A binder for this site has to satisfy two kinds of chemistry at once. The target, a DUF6894 domain-containing protein from Bradyrhizobium, mixes aromatic and aliphatic side chains that favor burial with charged ones that resist losing their water. All structures and outcomes here come from computation, not experiment.

Target sequence: MSRYFFHVVGGDREYRDDNGLRFDSSQDAAAHAAKIAAELAQDGDQYRGFAVVVTDEDDRELKRVFVKLTEASS

Starting antibody Fv: VH: QVQLQQPGAELVKPGASVKLSCKASGYTLTLPIDHWVKQRPGHGLEWIGEIWPSFDDTNYNEKIQKKATLTADKSSSTAFMQLSSLTSEDSAVYYCARRRYFSFDIVWGAGTTVTVSS VL: DILLTQSPAILSVSPGERVSFSCRASQSVSSYLHWYQQRTNGSPRLLIKYATKLVSGIPSRFSGSGSGTDFTLSINSVESEDIANYYCQQTEDYPYTFGSGTKLEIK

Structure prediction before any mutation:
């Protein structure tokens, strides 16, 4: 229904999502952001301290999902 | 800068299947999206679908009647498209294209010419 | 599906002339409209992204304008290397679609 944007931000760096994706709800968008954050966590230390920031079309922050770089407990 | 390698040609018989490859090189792109596009001789460009290798998520042009199956091998940076039950209407050039998730700096392969000949 | 209509099918111009390519969408695509060049035997080449943004490495004689349903690609002084087919593509909604193309010829 609505378009959501998934920006990757950390320190002085920002990778803005110029395209976005349509989801039926902000919950679905947040789940997608969590998938992005998890993938970034697997790409080594280059995303230390980064987050995936979900915005609407007006650039209003709806959710922030931090990249977790520590190995999962098991 | 990413470069995409596709085989130049495939000659196949009607009713058969073919698996087309698209190997990315140059560097590993975080969160790539691979697109596939068909171009028949004398026709324009038709979007087949996309795959997100990181999530193994696909989106298809449903008008193509599930002709194509998209897969990816993340470890080899290679995307694949399998075309099944081939007919003469499947004779075309098939392009792969790759973009970055957060930027629309899309790059294209040279295309694979598929010829379906009885 | 969002239909993109490009007209005319063929544009014939002299070197140095200004040319404009038209793309019309069947419903609003906002600014999610991109322009490609495809030379004979070549792959598509992205020229303009998001209706108006010139891609790095593309000559400044190319420009794009429009939003919503009506879009224009312009070349302000056509060169012989610009002989190609030109396509618009929308990425507002699935399935992504391309226009039918406009062939540029040099007299």
């Amino acid at each position: 229904m609505s378009r959501y944007f998934f920006h990757v931000v950390g320190g002085d760096r920002e990778y803005r999502d110029d395209n976005g994706l349509r989801f039926d709800s902000s919950q679905d968008a947040a789940a997608h952001a969590a998938k992005i954050a998890a993938e970034l966590a697997q790409d080594g230390d280059q995303y230390r301290g980064f987050a995936v920031v979900v915005t609407d079309e007006d650039d209003r922050e709806l959710k922030r999902v931090f990249v977790k770089l520590t190995e999962a407990s098991s | 800068q990413v470069q995409l390698q596709q085989p130049g040609a495939e000659l196949v018989k009607p009713g058969a299947s073919v698996k087309l490859s698209c190997k990315a090189s140059g560097y590993t792109l975080t969160l790539p999206i691979d697109h596939w596009v068909k171009q028949r001789p004398g026709h324009g460009l038709e979007w087949i679908g996309e795959i997100w290798p990181s999530f193994d998520d696909t989106n298809y042009n449903e008008k193509i009647q599930k002709k194509a199956t998209l897969t990816a091998d993340k470890s080899s940076s290679t995307a694949f498209m399998q075309l099944s039950s081939l007919t003469s209407e499947d004779s075309a050039v098939y392009y792969c294209a790759r973009r970055r998730y957060f930027s629309f700096d899309i790059v294209w392969g040279a295309g694979t010419t598929v010829t379906v000949s009885s | 599906d969002i239909l993109l209509t490009q007209s005319p099918a063929i544009l014939s111009v002299s070197p140095g002339e200004r040319v404009s390519f038209s793309c019309r969408a069947s419903q609003s695509v906002s600014s999610y409209l991109h322009w490609y060049q495809q030379r004979t035997n070549g792959s598509p080449r992205l020229l303009i992204k998001y209706a108006t943004k010139l891609v790095s490495g593309i000559p400044s004689r190319f420009s794009g304008s429009g939003s919503g349903t009506d879009f224009t690609l312009s070349i302000n002084s056509v060169e012989s290397e610009d002989i190609a087919n030109y396509y618009c593509q929308q990425t507002e909604d699935y399935p992504y679609t391309f226009g039918s193309g406009t062939k540029l010829e040099i007299k």

Numbering runs sequentially along each chain. Binder residues are marked heavy or light, and unmarked residues belong to the target. Each design modifies the best so far, the incumbent, and is compared with it.

At the start, heavy L31, W52 and F55 lie along the target helix carrying H32, K35, I36 and E39. Heavy Y101 and F102, in CDR-H3, reach the strand residues F6 and Y15. Light Y32 and Y50 meet the loop around N19, and light E92 pairs with R3 and R22.

With heavy F55→I/Y101→H included, the binder is predicted to underperform the incumbent. In CDR-H2, isoleucine keeps the phenylalanine's packing on K35 and I36 but loses H32. The histidine stays on F6 and hydrogen-bonds to its backbone, but leaves I36. Heavy D57 also loses its salt bridge to K35. This design alone cannot apportion the blame.

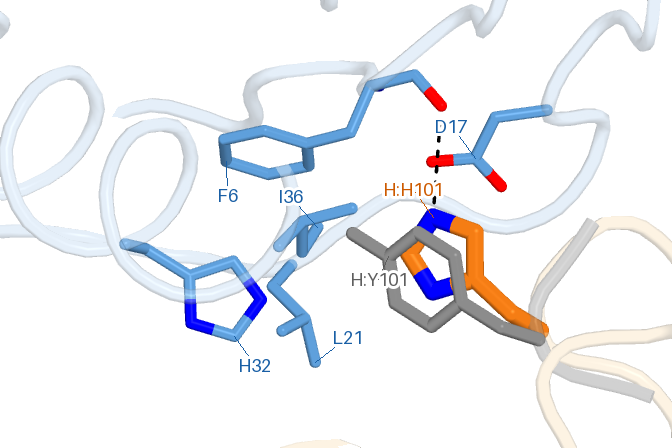
Heavy Y101→H near F6, H32 and I36, with the old side chain gray, the new one orange and target residues blue. The close-ups each come from a single predicted structure, whose polar contacts are dashed; the text follows the consensus of the predictions, so the two can differ.

If heavy F55→Q is made, predicted binding is poorer. The ring rested on H32, K35 and I36, whereas glutamine finds no lasting contact. A flexible, polar side chain is probably a poor cover for this stretch of helix.

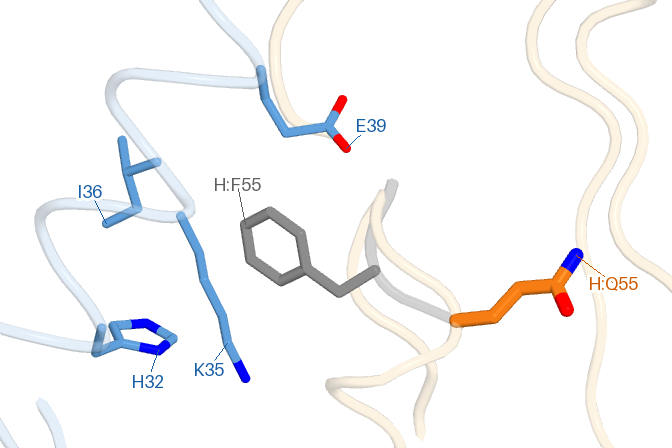
Heavy F55→Q beside H32, K35, I36 and E39.

The computed effect of heavy Y101→H alone is an improvement. Tyrosine packed on F6 and I36; histidine packs on L21 and I36 and hydrogen-bonds to H32, while heavy F102 takes over F6. The smaller ring, with its polar nitrogens, may fit this mixed surface better. The replacement is kept, and it points to the isoleucine as the liability in the first design.

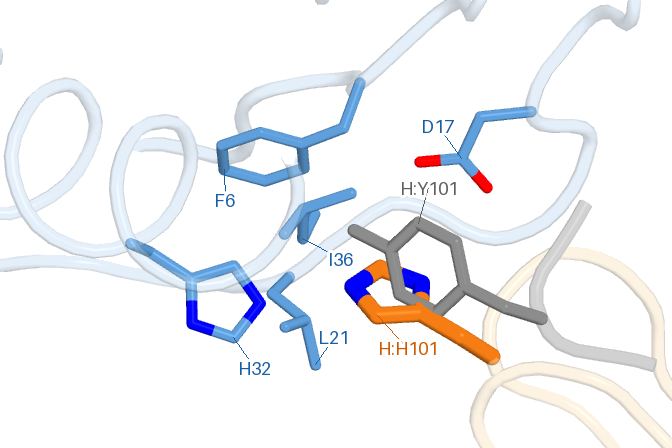
Heavy Y101→H among F6, D17, L21, H32 and I36.

Heavy T30→N/light Y50→R is likely, in the model, to be detrimental to binding. In CDR-H1, asparagine hydrogen-bonds to D43 and Y47, which threonine only grazed. In CDR-L2, arginine bonds to the D18 backbone but gives up the tyrosine's packing on D18 and N19 and its bond to N19. That loss may outweigh the new bonds, which must compete with water.

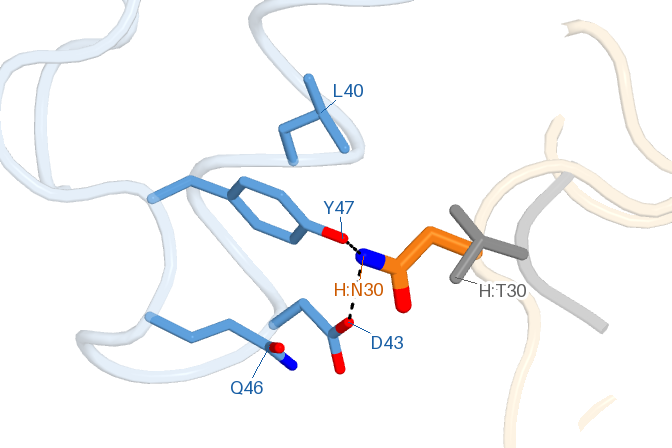
Heavy T30→N near L40, D43 and Y47.

Light E92→D/D93→Y, in CDR-L3, improves predicted affinity. The shorter acid at light 92 keeps the salt bridges to R3 and R22 and adds a backbone hydrogen bond to R22. Light 93 trades its salt bridge with R22 for packing and a hydrogen bond, plausibly because an aromatic ring lies well against arginine. Both are kept, with the credit shared.

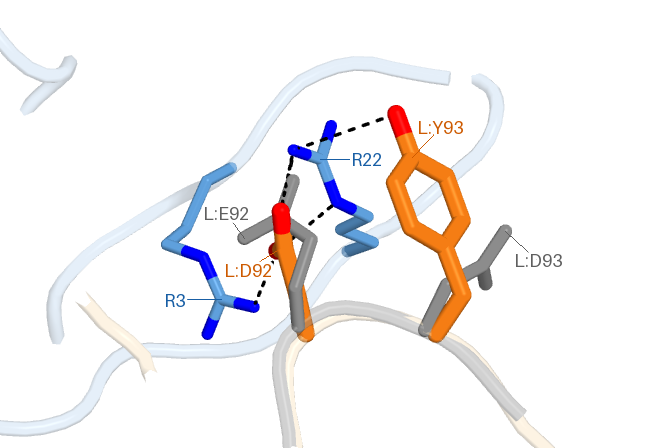
Light E92→D/D93→Y with R3 and R22.

As long as heavy F55→Y is included, the binder is expected to trail the incumbent. Only a hydroxyl is added, yet packing on H32 and I36 disappears, leaving K35. The site may lack room or a partner for that polar tip.

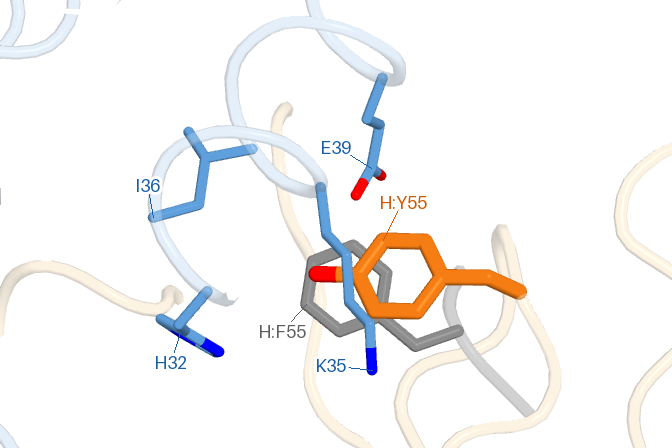
Heavy F55→Y beside H32, K35, I36 and E39.

If heavy S54→G is made, modelled binding is better. Serine packed against E39 and hydrogen-bonded to it, while glycine hardly reaches it. Meanwhile heavy L31 gains L40, and heavy H101 shifts from H32 and I36 toward D17 and the F6 backbone. Glycine may let CDR-H2 settle in a way worth more than the lost bond. It joins the incumbent.

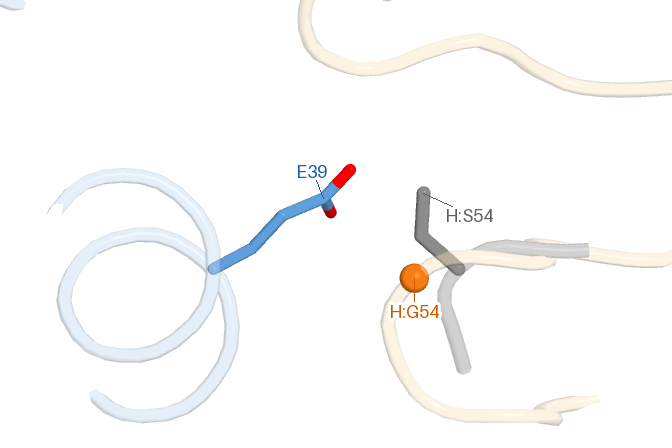
Heavy S54→G next to E39.

The predicted effect of heavy F55→Y/light D92→E is a large reduction in binding. Tyrosine again leaves H32 and I36, now lying on K35 and E39. Glutamate preserves both salt bridges but loses the backbone bond to R22, and light Y93 loses its own bond to that arginine. The drop exceeds that seen earlier with tyrosine alone, hinting that the acid's length matters too.

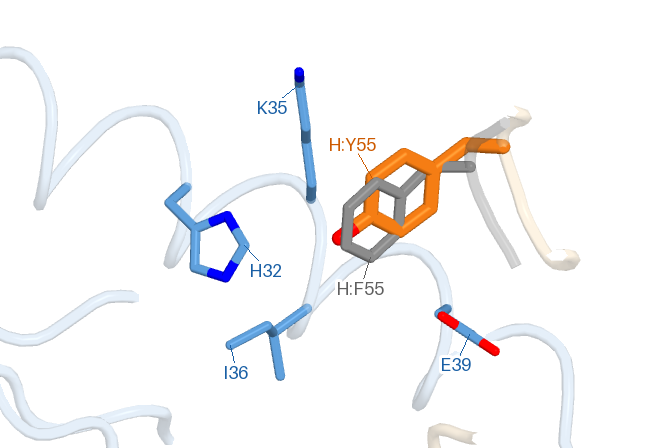
Heavy F55→Y against H32, K35, I36 and E39.

Heavy F55→I by itself is predicted to hurt binding. Of the ring's partners, H32, K35 and I36, only K35 remains, and new contacts from heavy T30 and F102 do not compensate. Hydrophobicity alone seems insufficient: a branched side chain lacks phenylalanine's reach and flat face.

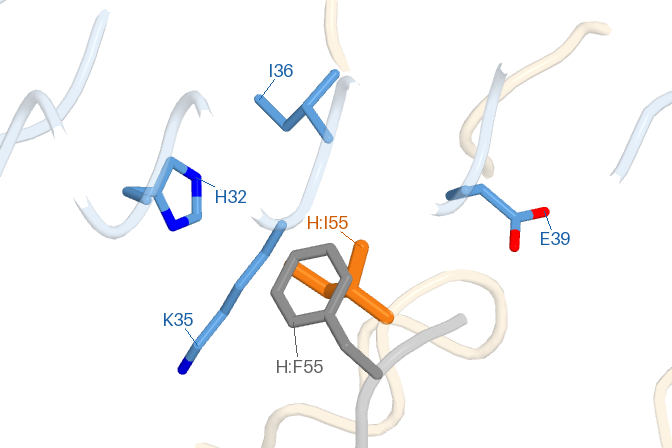
Heavy F55→I beside H32, K35, I36 and E39.

Heavy H101→Y/light Y94→V weakens computed affinity. Tyrosine retains the histidine's contacts with F6 and D17 and adds I36, while valine, in CDR-L3, loses only a faint touch on L21. The contacts do not explain the decline, though it agrees with the earlier preference for histidine.

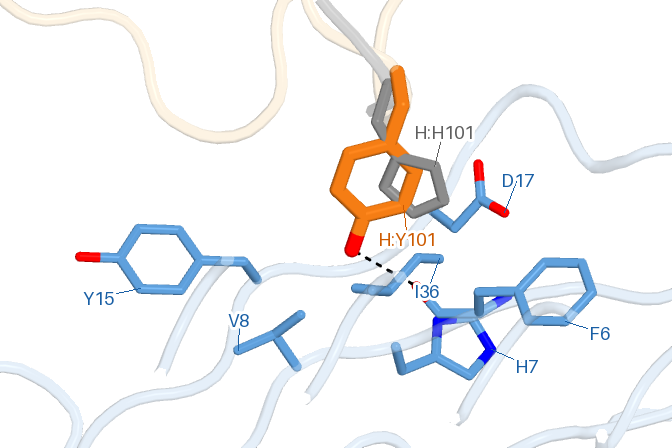
Heavy H101→Y with F6, V8, Y15, D17 and I36.

With heavy L31→N/F102→W/light Y32→L, the binder is predicted to fall far behind the incumbent, and it docks differently. Asparagine loses the leucine's packing on I36, E39 and L40. Tryptophan keeps V8 and Y15 and reaches I36, E39 and L40, but drops the backbone bond to D18. Light L32, in CDR-L1, still touches N19 but loses R3 and the bond to the N19 backbone. With the whole pose changed, no single cause can be assigned.

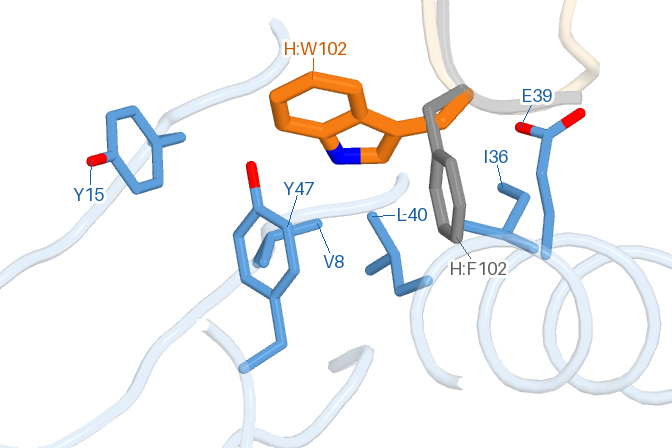
Heavy F102→W near V8, Y15, I36 and L40, with the old binder laid onto the new pose.

If heavy F55→D is made, binding is expected to be much poorer. The model cannot place this binder reliably, so its contacts are unknown. A small, charged group is presumably ill suited to covering H32 and I36, even with K35 nearby.

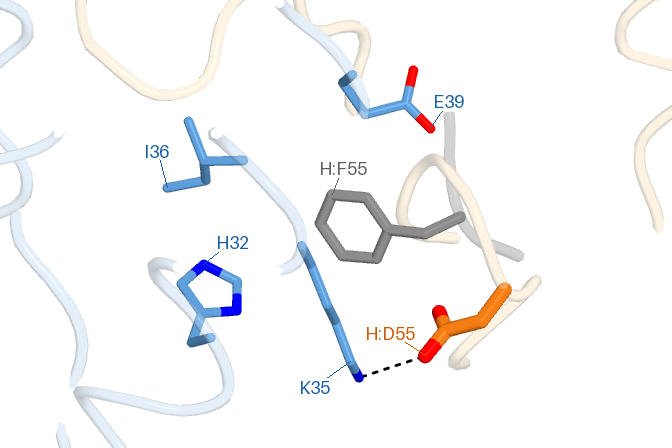
Heavy F55→D with H32, K35, I36 and E39.

The modelled effect of heavy L29→D/D56→G/F104→W is a gain in binding. These positions, in CDR-H1, H2 and H3 respectively, had no stable contact with the target. Afterward the tryptophan just brushes N19, and heavy T30 hydrogen-bonds to Y47. So little changes that the contacts hardly account for the gain; loop shape may be involved. All three are carried forward.

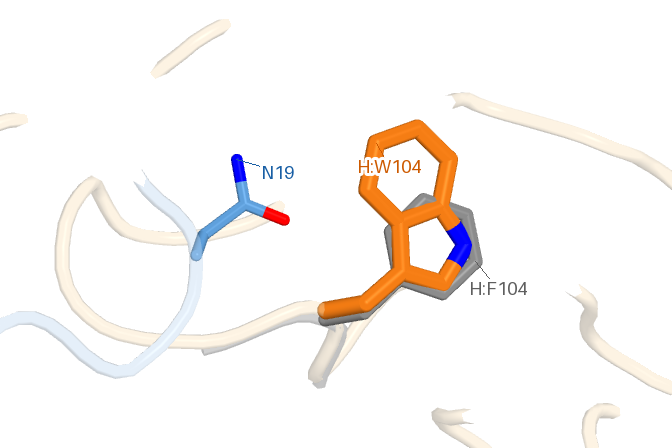
Heavy F104→W near N19.

Heavy L31→D/light T91→Q is likely to be detrimental, according to the prediction. Leucine covered I36, E39 and L40, but aspartate scarcely meets E39, a fellow acid. In CDR-L3, glutamine bonds to N19 and, through its backbone, to R3, which threonine only skimmed. The lost nonpolar packing is the more plausible cost.

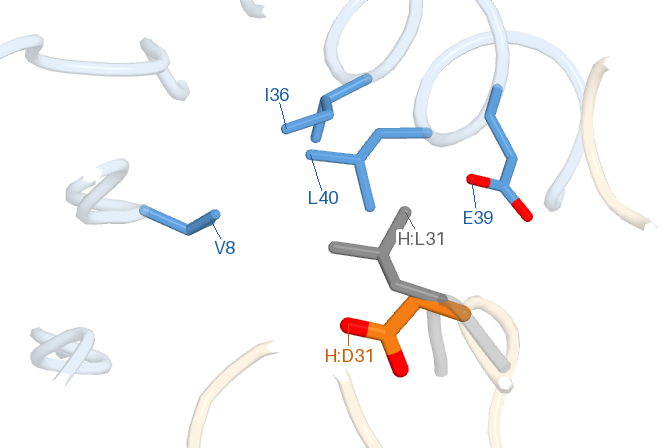
Heavy L31→D near V8, I36, E39 and L40.

Heavy G54→D/F102→V/light D92→S sharply weakens predicted affinity. Aspartate sets a negative charge against E39, where glycine had none. Valine keeps the backbone bond to D18 but abandons V8 and Y15 for D17. Serine hydrogen-bonds to R22 but forfeits the salt bridges to both arginines. Any of these could contribute.

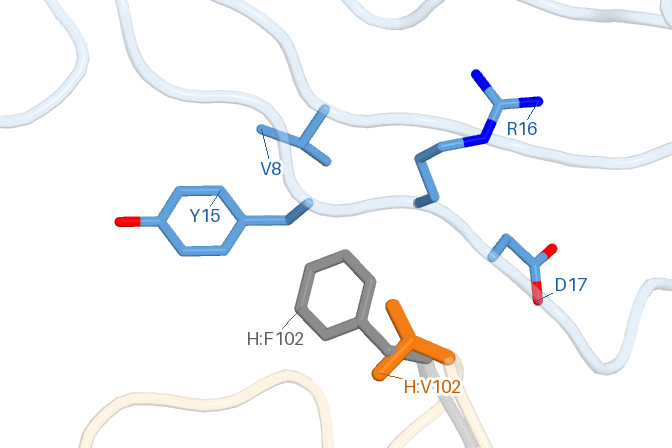
Heavy F102→V with V8, Y15, R16 and D17.

As long as heavy L31→Y/R99→K/F102→Y is included, the model puts the binder far below the incumbent. Heavy Y31 keeps E39 and L40 but misses I36. Heavy Y102 leaves V8 and Y15 for D17, adding a backbone bond to N19, and heavy H101 loses F6. Lysine, in CDR-H3, only grazes N19, as arginine did. The likeliest cost is the uncovering of the target's hydrophobic residues.

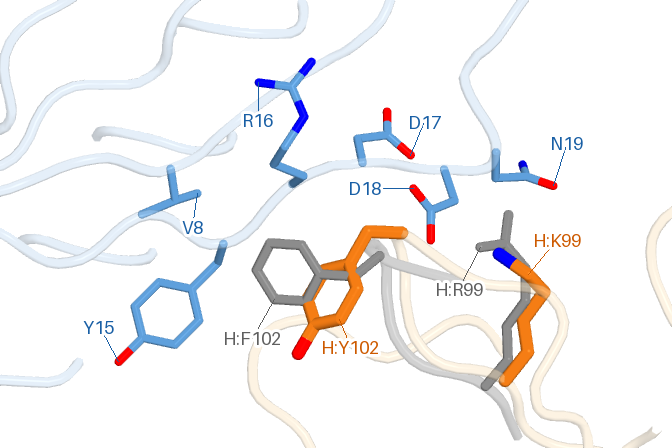
Heavy F102→Y/R99→K near V8, Y15, D17, D18 and N19.

If light Y93→H is made, computed binding is comparable, and the incumbent stays. Histidine packs on R22 without the tyrosine's hydrogen bond, suggesting that the ring matters more than the hydroxyl.

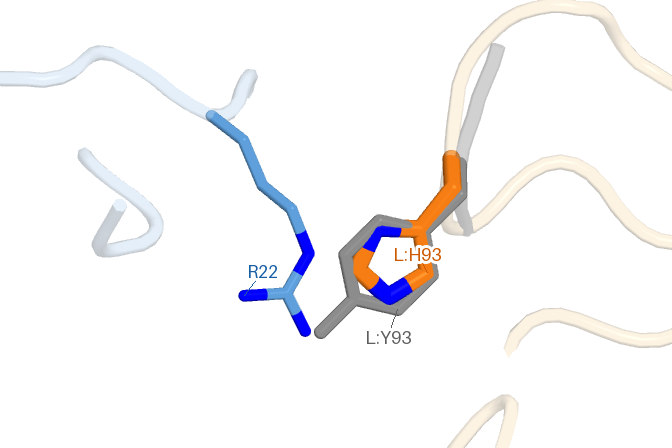
Light Y93→H against R22.

The predicted effect of heavy P32→S/G54→S/R99→H is a reduction in binding. Heavy S32, in CDR-H1, loses the proline's slight touch on E39, heavy S54 packs on E39 again, and heavy H99 remains marginal at N19. Framework residue heavy K74 switches its salt bridge from D43 to E39. The result fits the earlier preference for glycine, though losing proline's rigidity may also count.

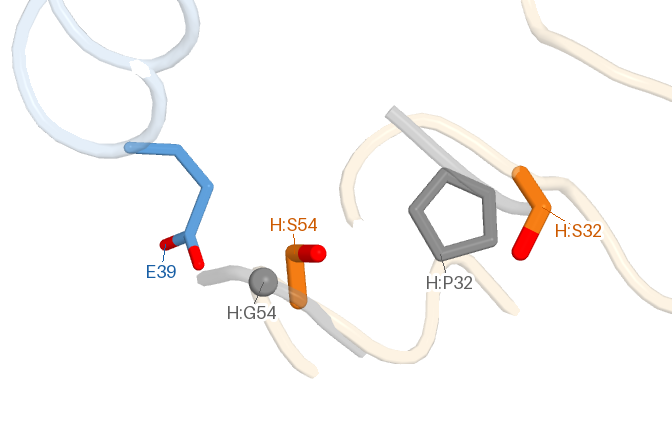
Heavy G54→S/P32→S near E39.

The best design overall carries heavy L29→D/S54→G/D56→G/Y101→H/F104→W and light E92→D/D93→Y. It is predicted to bind far better than the starting Fv, with a confidently modelled interface.

Final sequence: VH: QVQLQQPGAELVKPGASVKLSCKASGYTDTLPIDHWVKQRPGHGLEWIGEIWPGFGDTNYNEKIQKKATLTADKSSSTAFMQLSSLTSEDSAVYYCARRRHFSWDIVWGAGTTVTVSS VL: DILLTQSPAILSVSPGERVSFSCRASQSVSSYLHWYQQRTNGSPRLLIKYATKLVSGIPSRFSGSGSGTDFTLSINSVESEDIANYYCQQTDYYPYTFGSGTKLEIK

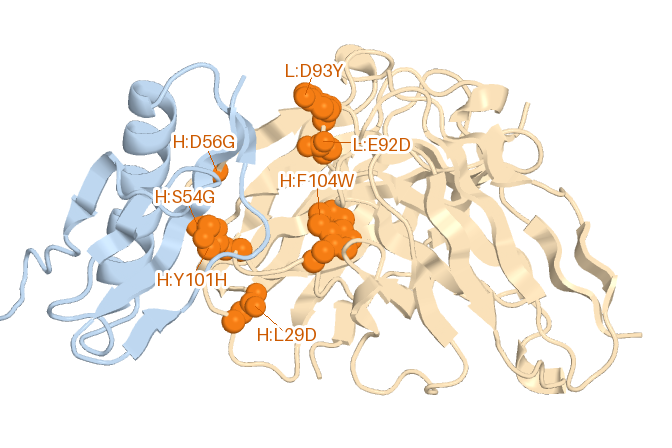
The final complex, with the target pale blue, the binder pale orange and side chains that differ from the start as orange spheres.

For this target, the predictions favor nonpolar cover for the helix and strands, bordered by well-placed polar groups. The clearest requirement is phenylalanine at heavy 55, spanning H32, K35 and I36: isoleucine, glutamine, tyrosine and aspartate all fare worse. Beside it, glycine is preferred at heavy 54, and histidine at heavy 101, against F6 and D17. Leucine at heavy 31, on I36 and L40, and phenylalanine at heavy 102, on V8 and Y15, also look worth keeping, although they were only replaced in combinations. Heavy W52 on L21 and H32, and heavy D57 on K35, persist but were never varied.

On the light chain, the predictions favor a short acid at 92 for R3 and R22, a tyrosine or histidine ring at 93 against R22, and tyrosines at 32 and 50 around N19, again largely on evidence from combined replacements. They argue against placing acids near E39, and against giving up hydrophobic packing in exchange for extra hydrogen bonds.